Interviewer: A phenylalanine lies amid the helices of this site on Cmr5, a protein of type III-B CRISPR systems, with a methionine and several basic residues nearby.

The target sequence is: MSKPTLEQQRAQDAWSRCGDYTKEDVNIVKGLPALIMNSGLMQVLAFCHGKKGANEKVAQHLRAWLAKRFEGTARAVDFEPFMQALLNAKPADYQAITAEAFAWLRWMRQMAPARNADKGG

The starting design, a 66-residue minibinder, is: SLTIEELERLKDEAIEKYDETFDAFVDALDNGDPDAEEYKQAFLRFWQPAQNYQRRIEALEAAESQ

Here is the predicted structure of the unmutated complex.
Amino acid sequence: MSKPTLEQQRAQDAWSRCGDYTKEDVNIVKGLPALIMNSGLMQVLAFCHGKKGANEKVAQHLRAWLAKRFEGTARAVDFEPFMQALLNAKPADYQAITAEAFAWLRWMRQMAPARNADKGG
Amino acid sequence: SLTIEELERLKDEAIEKYDETFDAFVDALDNGDPDAEEYKQAFLRFWQPAQNYQRRIEALEAAESQ
């Protein structure tokens, strides 16, 4: 039984999410990897949720992907239960979720500007 | 003083560099490569200039709208 590779699943999810991204959405998603590297996944998700708007839109898309990939650890997409799942995660699970965020964001960084058709934006 | 067009070009150049370093970082994570931290630091060095150019572009665009 052939099933899509993990990279194909990451790419398909990113393609589906970024179809209606504005320039603002693109700029936010392109900046998320650096924010996560500097502050950690939880702090960035909390920051985006507090900012609302386009920040929360992009953060919700990231949570949705992670919830799909880590159903046994973090199945909820909504902010509060997702954050509780991260707080309760074993260190190894938290690290795996963070690495998956980077792998998904690699596709988003390529696809979001391409679909927006604005190379600078 | 730089024009919006010149700032867009500089931003695009910086973006090309940080896309390359981010790809290297993700690949290093997937492979357990001990150089992952080096690629992370390289990515962070290129991300900051791109953000600075974008902020300058936005400021000039706002001024043109007034």

What is the evidence for comparing its variants?

Designer: Every structure and outcome here is computed, and none rests on a binding measurement. The variants form a ranked series, each made from the running best and compared with it.

Interviewer: The binder's I15, in helix 1, has no steady contact with the target. Does I15->E raise, lower or preserve binding?

Designer: It raises predicted binding greatly, and this design becomes the running best. E15 forms a salt bridge with the target's K30, so the gain probably comes from giving an idle position a charged partner.

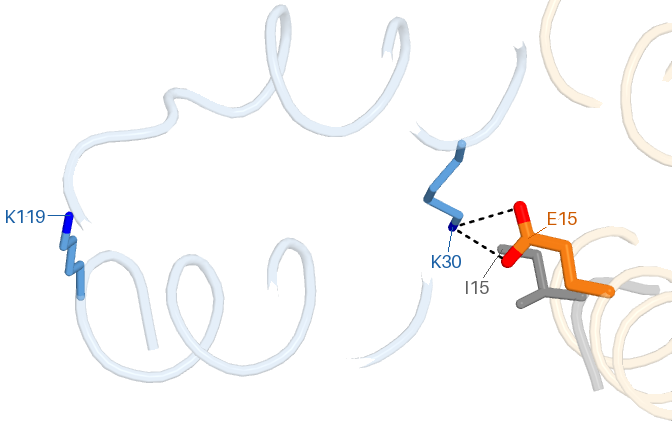
I15->E is shown with the old side chain in gray, the new one in orange, and the target's K30 and K119 in blue. In every panel, a dashed line is a polar contact in that particular model; the discussion ignores those that don't recur across predictions.

Interviewer: In the same helix, D27 makes a salt bridge with the target's R106. How does D27->Y alter recognition?

Designer: Predicted recognition is about unchanged, so D27 stays. The tyrosine finds no steady partner, but the binder's D23 now rests against R106, which may offset the lost bridge.

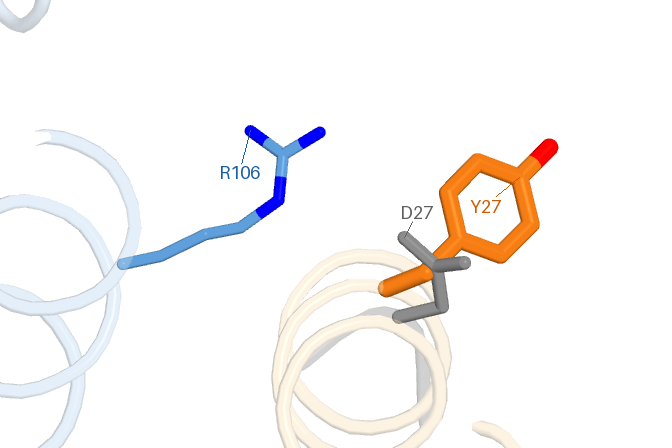
D27->Y is shown beside the target's R106.

Interviewer: The binder's L44, in helix 2, lies against the target's A34 and M37. Is L44->I harmful or helpful?

Designer: Very harmful, the prediction says, and L44 is kept. Isoleucine only grazes the target's M37 and N38. It is just as hydrophobic as leucine, but branches nearer the backbone, which likely spoils the fit.

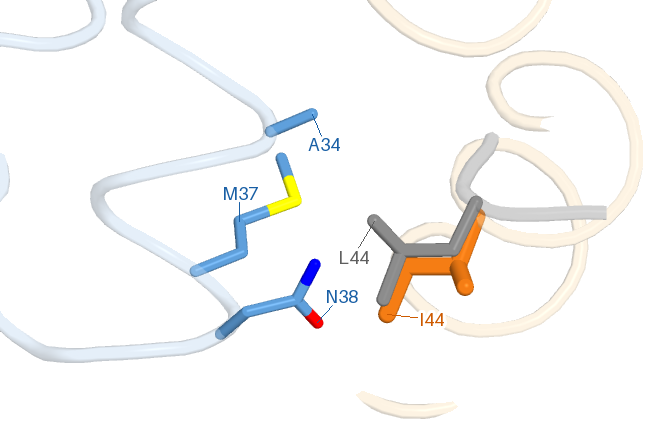
L44->I is shown with the target's A34, M37 and N38.

Interviewer: V26, in the binder's helix 1, nestles against the target's F102, A103 and R106. Does V26->I help or hurt?

Designer: It hurts predicted binding, so valine remains. Isoleucine touches the same three residues, so the contacts don't explain the loss. Perhaps there is little room for an extra carbon.

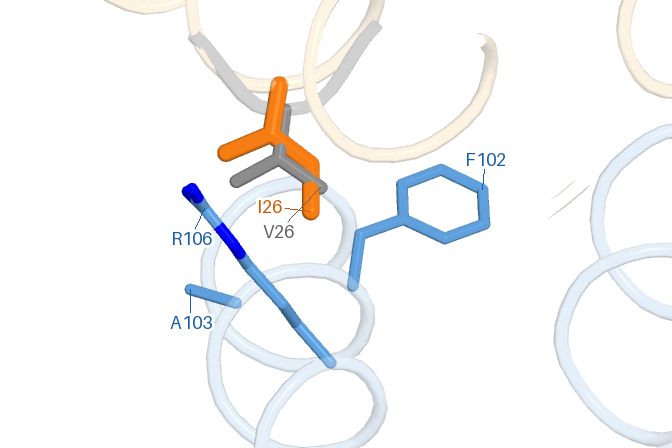
V26->I appears with the target's F102, A103 and R106.

Interviewer: The binder's L2 sits in a loop with no lasting target contact. Does L2->P raise, lower or preserve binding?

Designer: It roughly preserves modelled binding, and the running best stands. Proline doesn't engage the target either, which is presumably why it matters so little.

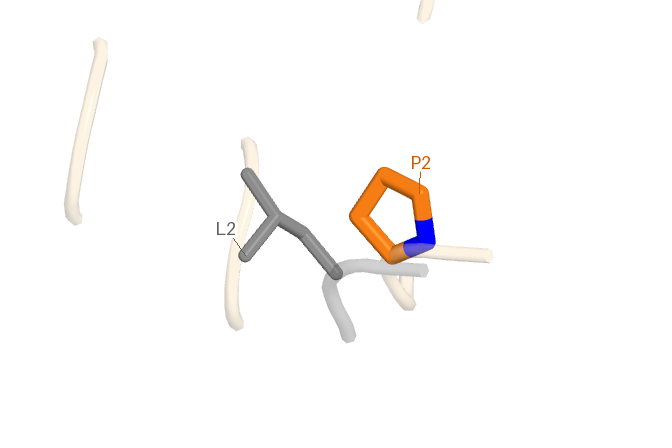
L2->P is shown with no target residue close enough to draw.

Interviewer: D30, in the binder's helix 1, sits near another negative charge, the target's E7. What does D30->R do to recognition?

Designer: Recognition is predicted to worsen, so arginine is not kept. Reversing the charge might seem attractive, but R30 merely brushes E7 and forms no salt bridge. The target's nearby R10 may make a positive charge unwelcome.

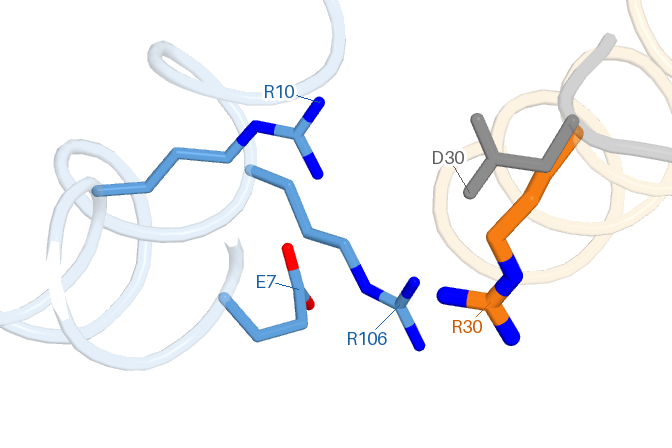
D30->R is shown among the target's E7, R10 and R106.

Interviewer: The binder's E15 pairs with the target's K30. Is E15->Y harmful or helpful to the complex?

Designer: Severely harmful in the prediction, and E15 stays. No reliable bound arrangement emerges, so there are no new contacts to read. Losing the charge that pairs with K30 is a plausible cause.

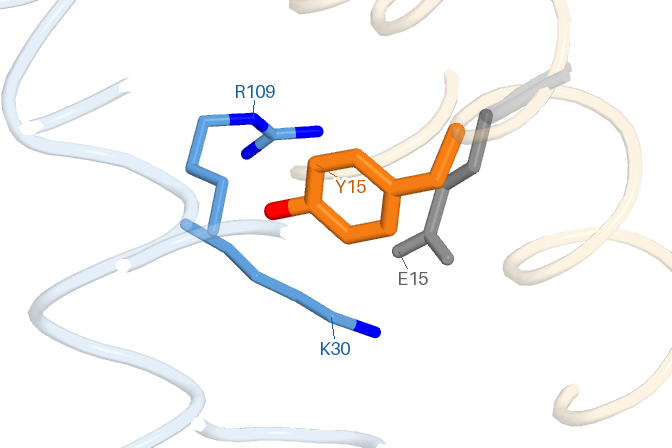
E15->Y appears with the target's K30 and R109.

Interviewer: K40, in the binder's helix 2, leans on the target's M37. Does K40->L help or hurt?

Designer: It is predicted to hurt badly, so K40 remains. The binder can no longer be placed with confidence, and the reason is unclear. Lysine may offer a long, flexible stem for M37 while keeping its charged tip in water, which leucine cannot imitate.

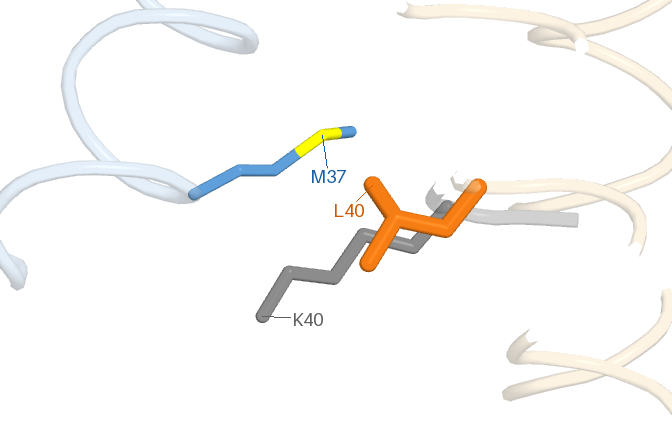
K40->L is shown beside the target's M37.

Interviewer: Back to the binder's L44, which covers the target's A34 and M37. Does L44->Y raise, lower or preserve binding?

Designer: It lowers computed binding, and leucine stays. Tyrosine instead touches the target's N38 and hydrogen-bonds to it. Elsewhere, the binder's E8 gains a salt bridge to the target's K23, and the binder's Y18 a hydrogen bond to the target's R109. These apparently cannot replace leucine's nonpolar fit, which isoleucine also loses.

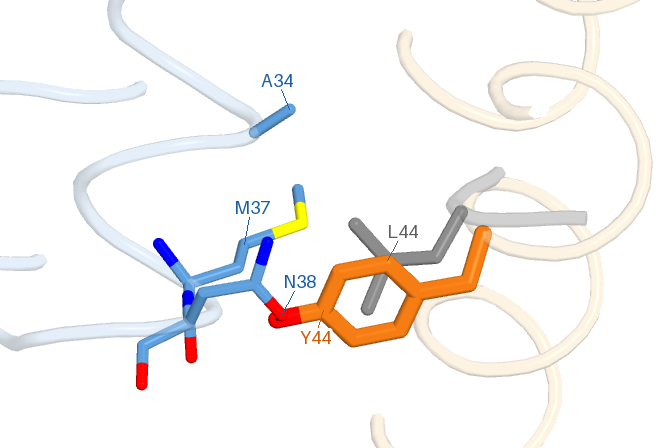
L44->Y is shown with the target's A34, M37 and N38.

Interviewer: F25, in the binder's helix 1, presses against the target's M37 and F102. How does F25->N alter recognition?

Designer: Predicted recognition worsens sharply, so F25 is retained. The model gives no dependable complex. A small polar amide probably cannot cover those two hydrophobic side chains as the ring does.

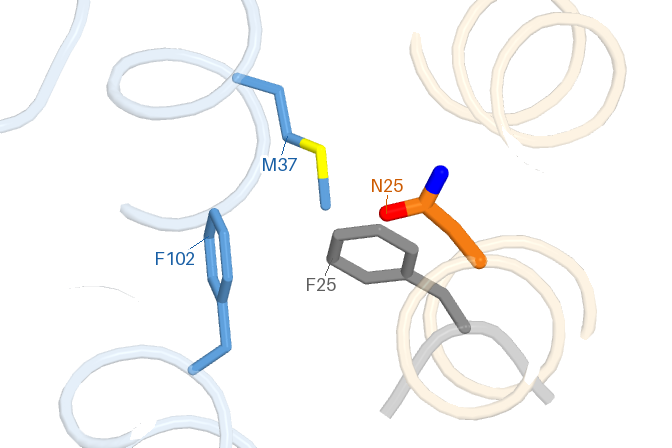
F25->N appears with the target's M37 and F102.

Interviewer: In that helix, D23 makes only glancing contact with the target's R106. Is D23->Q harmful or helpful?

Designer: Harmful, by the prediction, and D23 stays. Q23 settles against R106, and the binder's F22 reaches the target's L105, but the binder's K11 comes near the target's K30, a like charge. That repulsion, or the loss of an acid beside arginine, may outweigh the added packing.

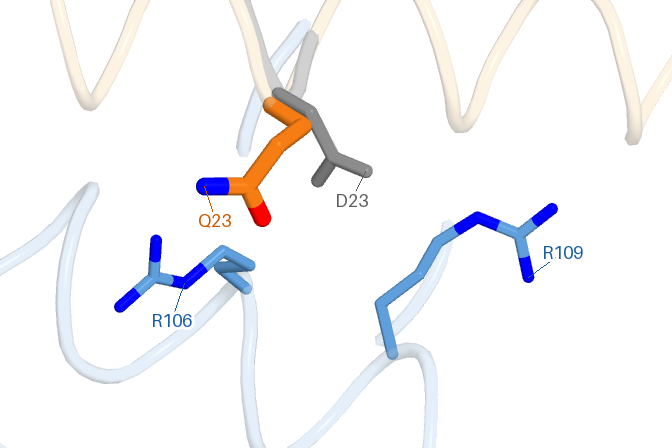
D23->Q is shown with the target's R106 and R109.

Interviewer: Consider the binder's V26 again, against the target's F102, A103 and R106. Does V26->Y help or hurt?

Designer: It hurts predicted binding greatly, leaving valine in place. There is no trustworthy placement of the binder to inspect, but together with the isoleucine result, this suggests that larger side chains fit poorly.

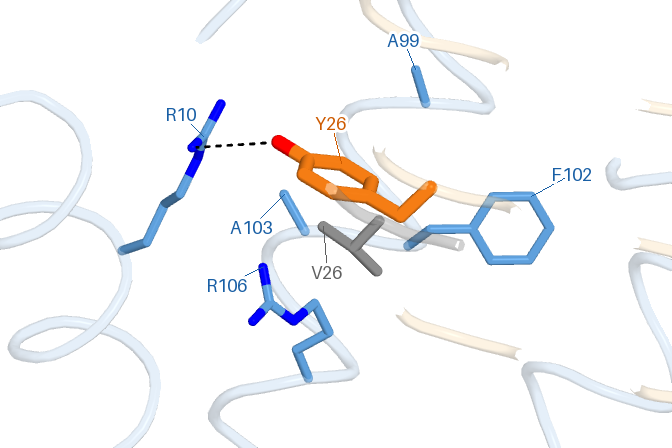
V26->Y is shown among the target's R10, A99, F102, A103 and R106.

Interviewer: F22, in the binder's helix 1, touches the target's P33, M37, F102, R106 and R109. Does F22->I raise, lower or preserve binding?

Designer: It lowers expected binding steeply, and F22 is kept. The modelled complex becomes uncertain. A broad, flat ring can likely span these target helices where a shorter, branched side chain cannot.

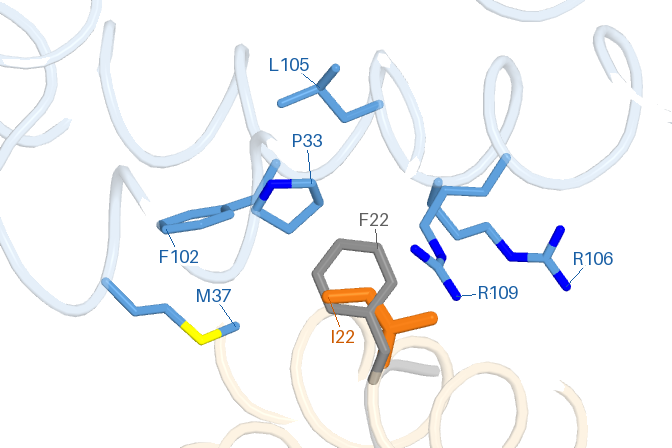
F22->I appears with the target's P33, M37, F102, L105, R106 and R109.

Interviewer: The binder's D30 still lies near the target's E7. How does D30->E alter recognition?

Designer: Recognition improves in the prediction, and the running best now carries I15->E + D30->E. E30 makes a salt bridge with the target's R10, though it also approaches the target's acidic E100. Its extra methylene probably brings the charge within reach of the arginine.

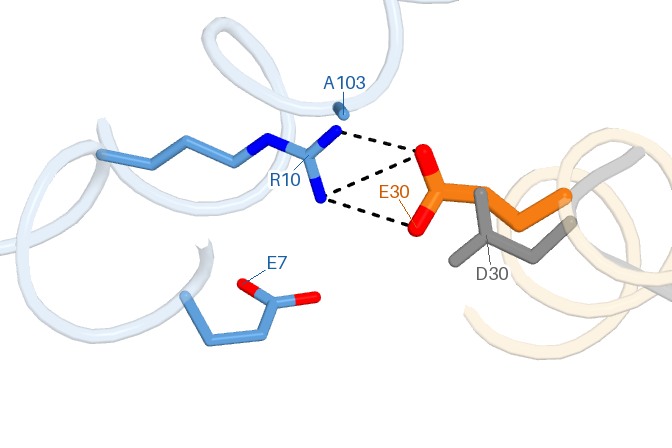
D30->E is shown with the target's E7, R10 and A103.

Interviewer: Y18, in the binder's helix 1, rests on the target's R109. Is Y18->A harmful or helpful?

Designer: Very helpful, as predicted binding goes, and it joins the running best. Alanine hardly reaches R109, while the binder's W47, in helix 2, gives up the target's A34 and lies against that arginine. Removing the tyrosine may make room for a better tryptophan contact.

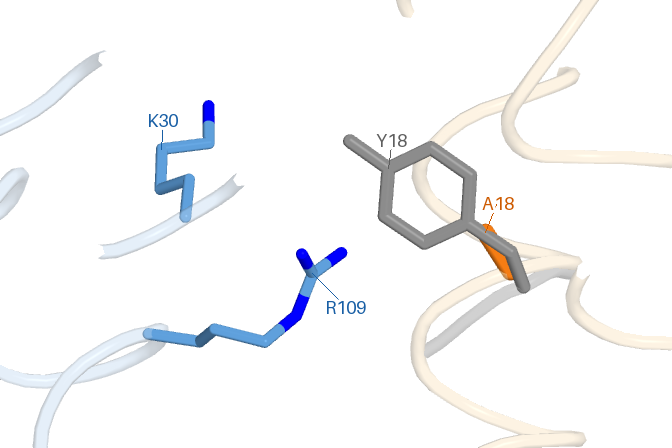
Y18->A appears with the target's K30 and R109.

Interviewer: In this running best, V26 still meets the target's F102, A103 and R106. Does V26->Y help or hurt here?

Designer: It hurts in the model, so V26 stays. This time tyrosine keeps those contacts and hydrogen-bonds to the target's R10. However, the binder's E30 loses its bridge to R10 and its proximity to the target's E7, and the binder's D23 comes off R106. The bulky ring seems to displace its neighbours' interactions.

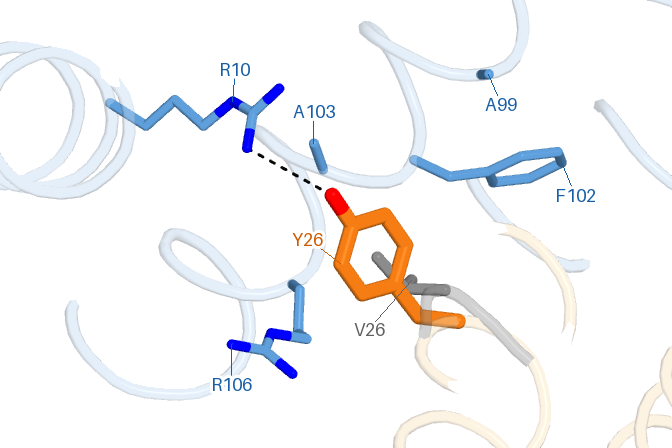
V26->Y is shown with the target's R10, A99, F102, A103 and R106.

Interviewer: The binder's E15 retains its bridge to the target's K30. Does E15->D raise, lower or preserve binding?

Designer: It more or less preserves predicted binding, so E15 is carried forward. Aspartate bridges to both K30 and the target's R109, with no clear benefit. Negative charge appears to matter more than length here.

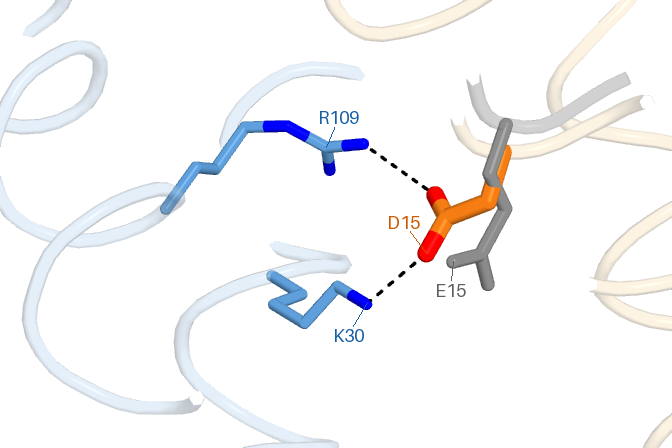
E15->D is shown beside the target's K30 and R109.

Interviewer: The binder's E30 pairs with the target's R10 and lies near its E7. How does E30->Y alter recognition?

Designer: Computed recognition is essentially unchanged, and E30 remains. On the target, tyrosine hydrogen-bonds to R10 and E100, including the E100 backbone, and lies against A99 and A103. Those contacts plausibly compensate for the salt bridge.

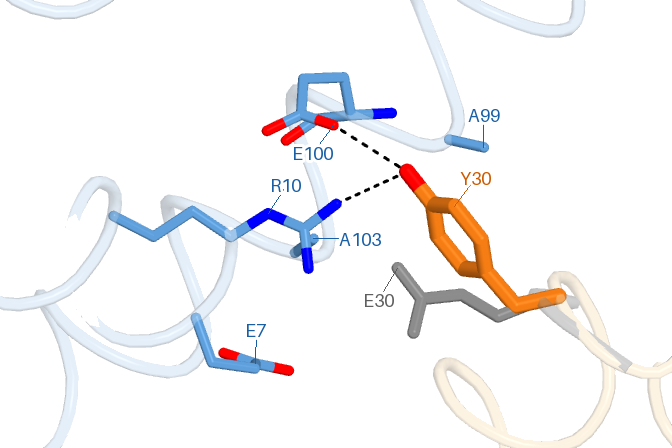
E30->Y appears among the target's E7, R10, A99, E100 and A103.

Interviewer: Which design is best overall?

Designer: The one with I15->E + Y18->A + D30->E. It ranks far above the start, and its interface is predicted with confidence.

Its sequence is: SLTIEELERLKDEAEEKADETFDAFVDALENGDPDAEEYKQAFLRFWQPAQNYQRRIEALEAAESQ

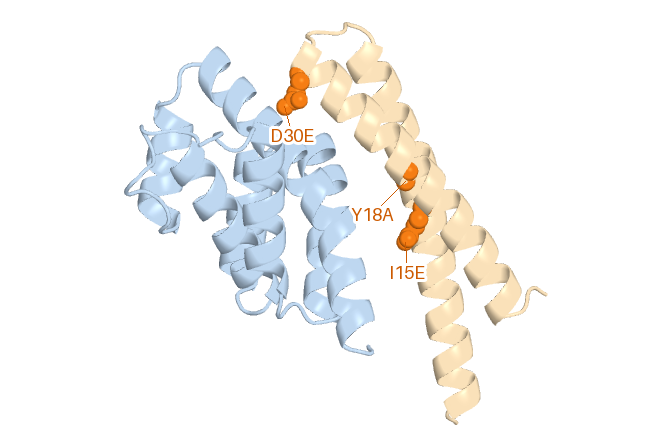
The whole final complex is shown with the target in pale blue, the binder in pale orange, and side chains that differ from the start as orange spheres.

Interviewer: What does this target want from a binder?

Designer: The predictions favor a closely fitted hydrophobic centre over the target's M37 and F102 and their neighbours. On the binder, that means aromatic rings at F22 and F25, a compact valine at 26, leucine at 44, and lysine rather than leucine at 40. The binder's L29, F43 and W47 extend the packing, though no substitution tests them. A small residue at binder position 18 is preferred, perhaps because it lets W47 reach the target's R109.

Around that centre, they favor binder acids facing the target's basic residues: glutamate or aspartate at 15 for K30, and glutamate at 30 for R10, where tyrosine does about as well. The binder's D19, untested, pairs with R109. Beside the target's R106, the binder's D23 is preferred to glutamine, while its D27 tolerates tyrosine.

The binder changes they disfavor are replacing the central rings with smaller side chains, enlarging V26, reshaping L44, removing the acid at 15 and putting arginine at 30.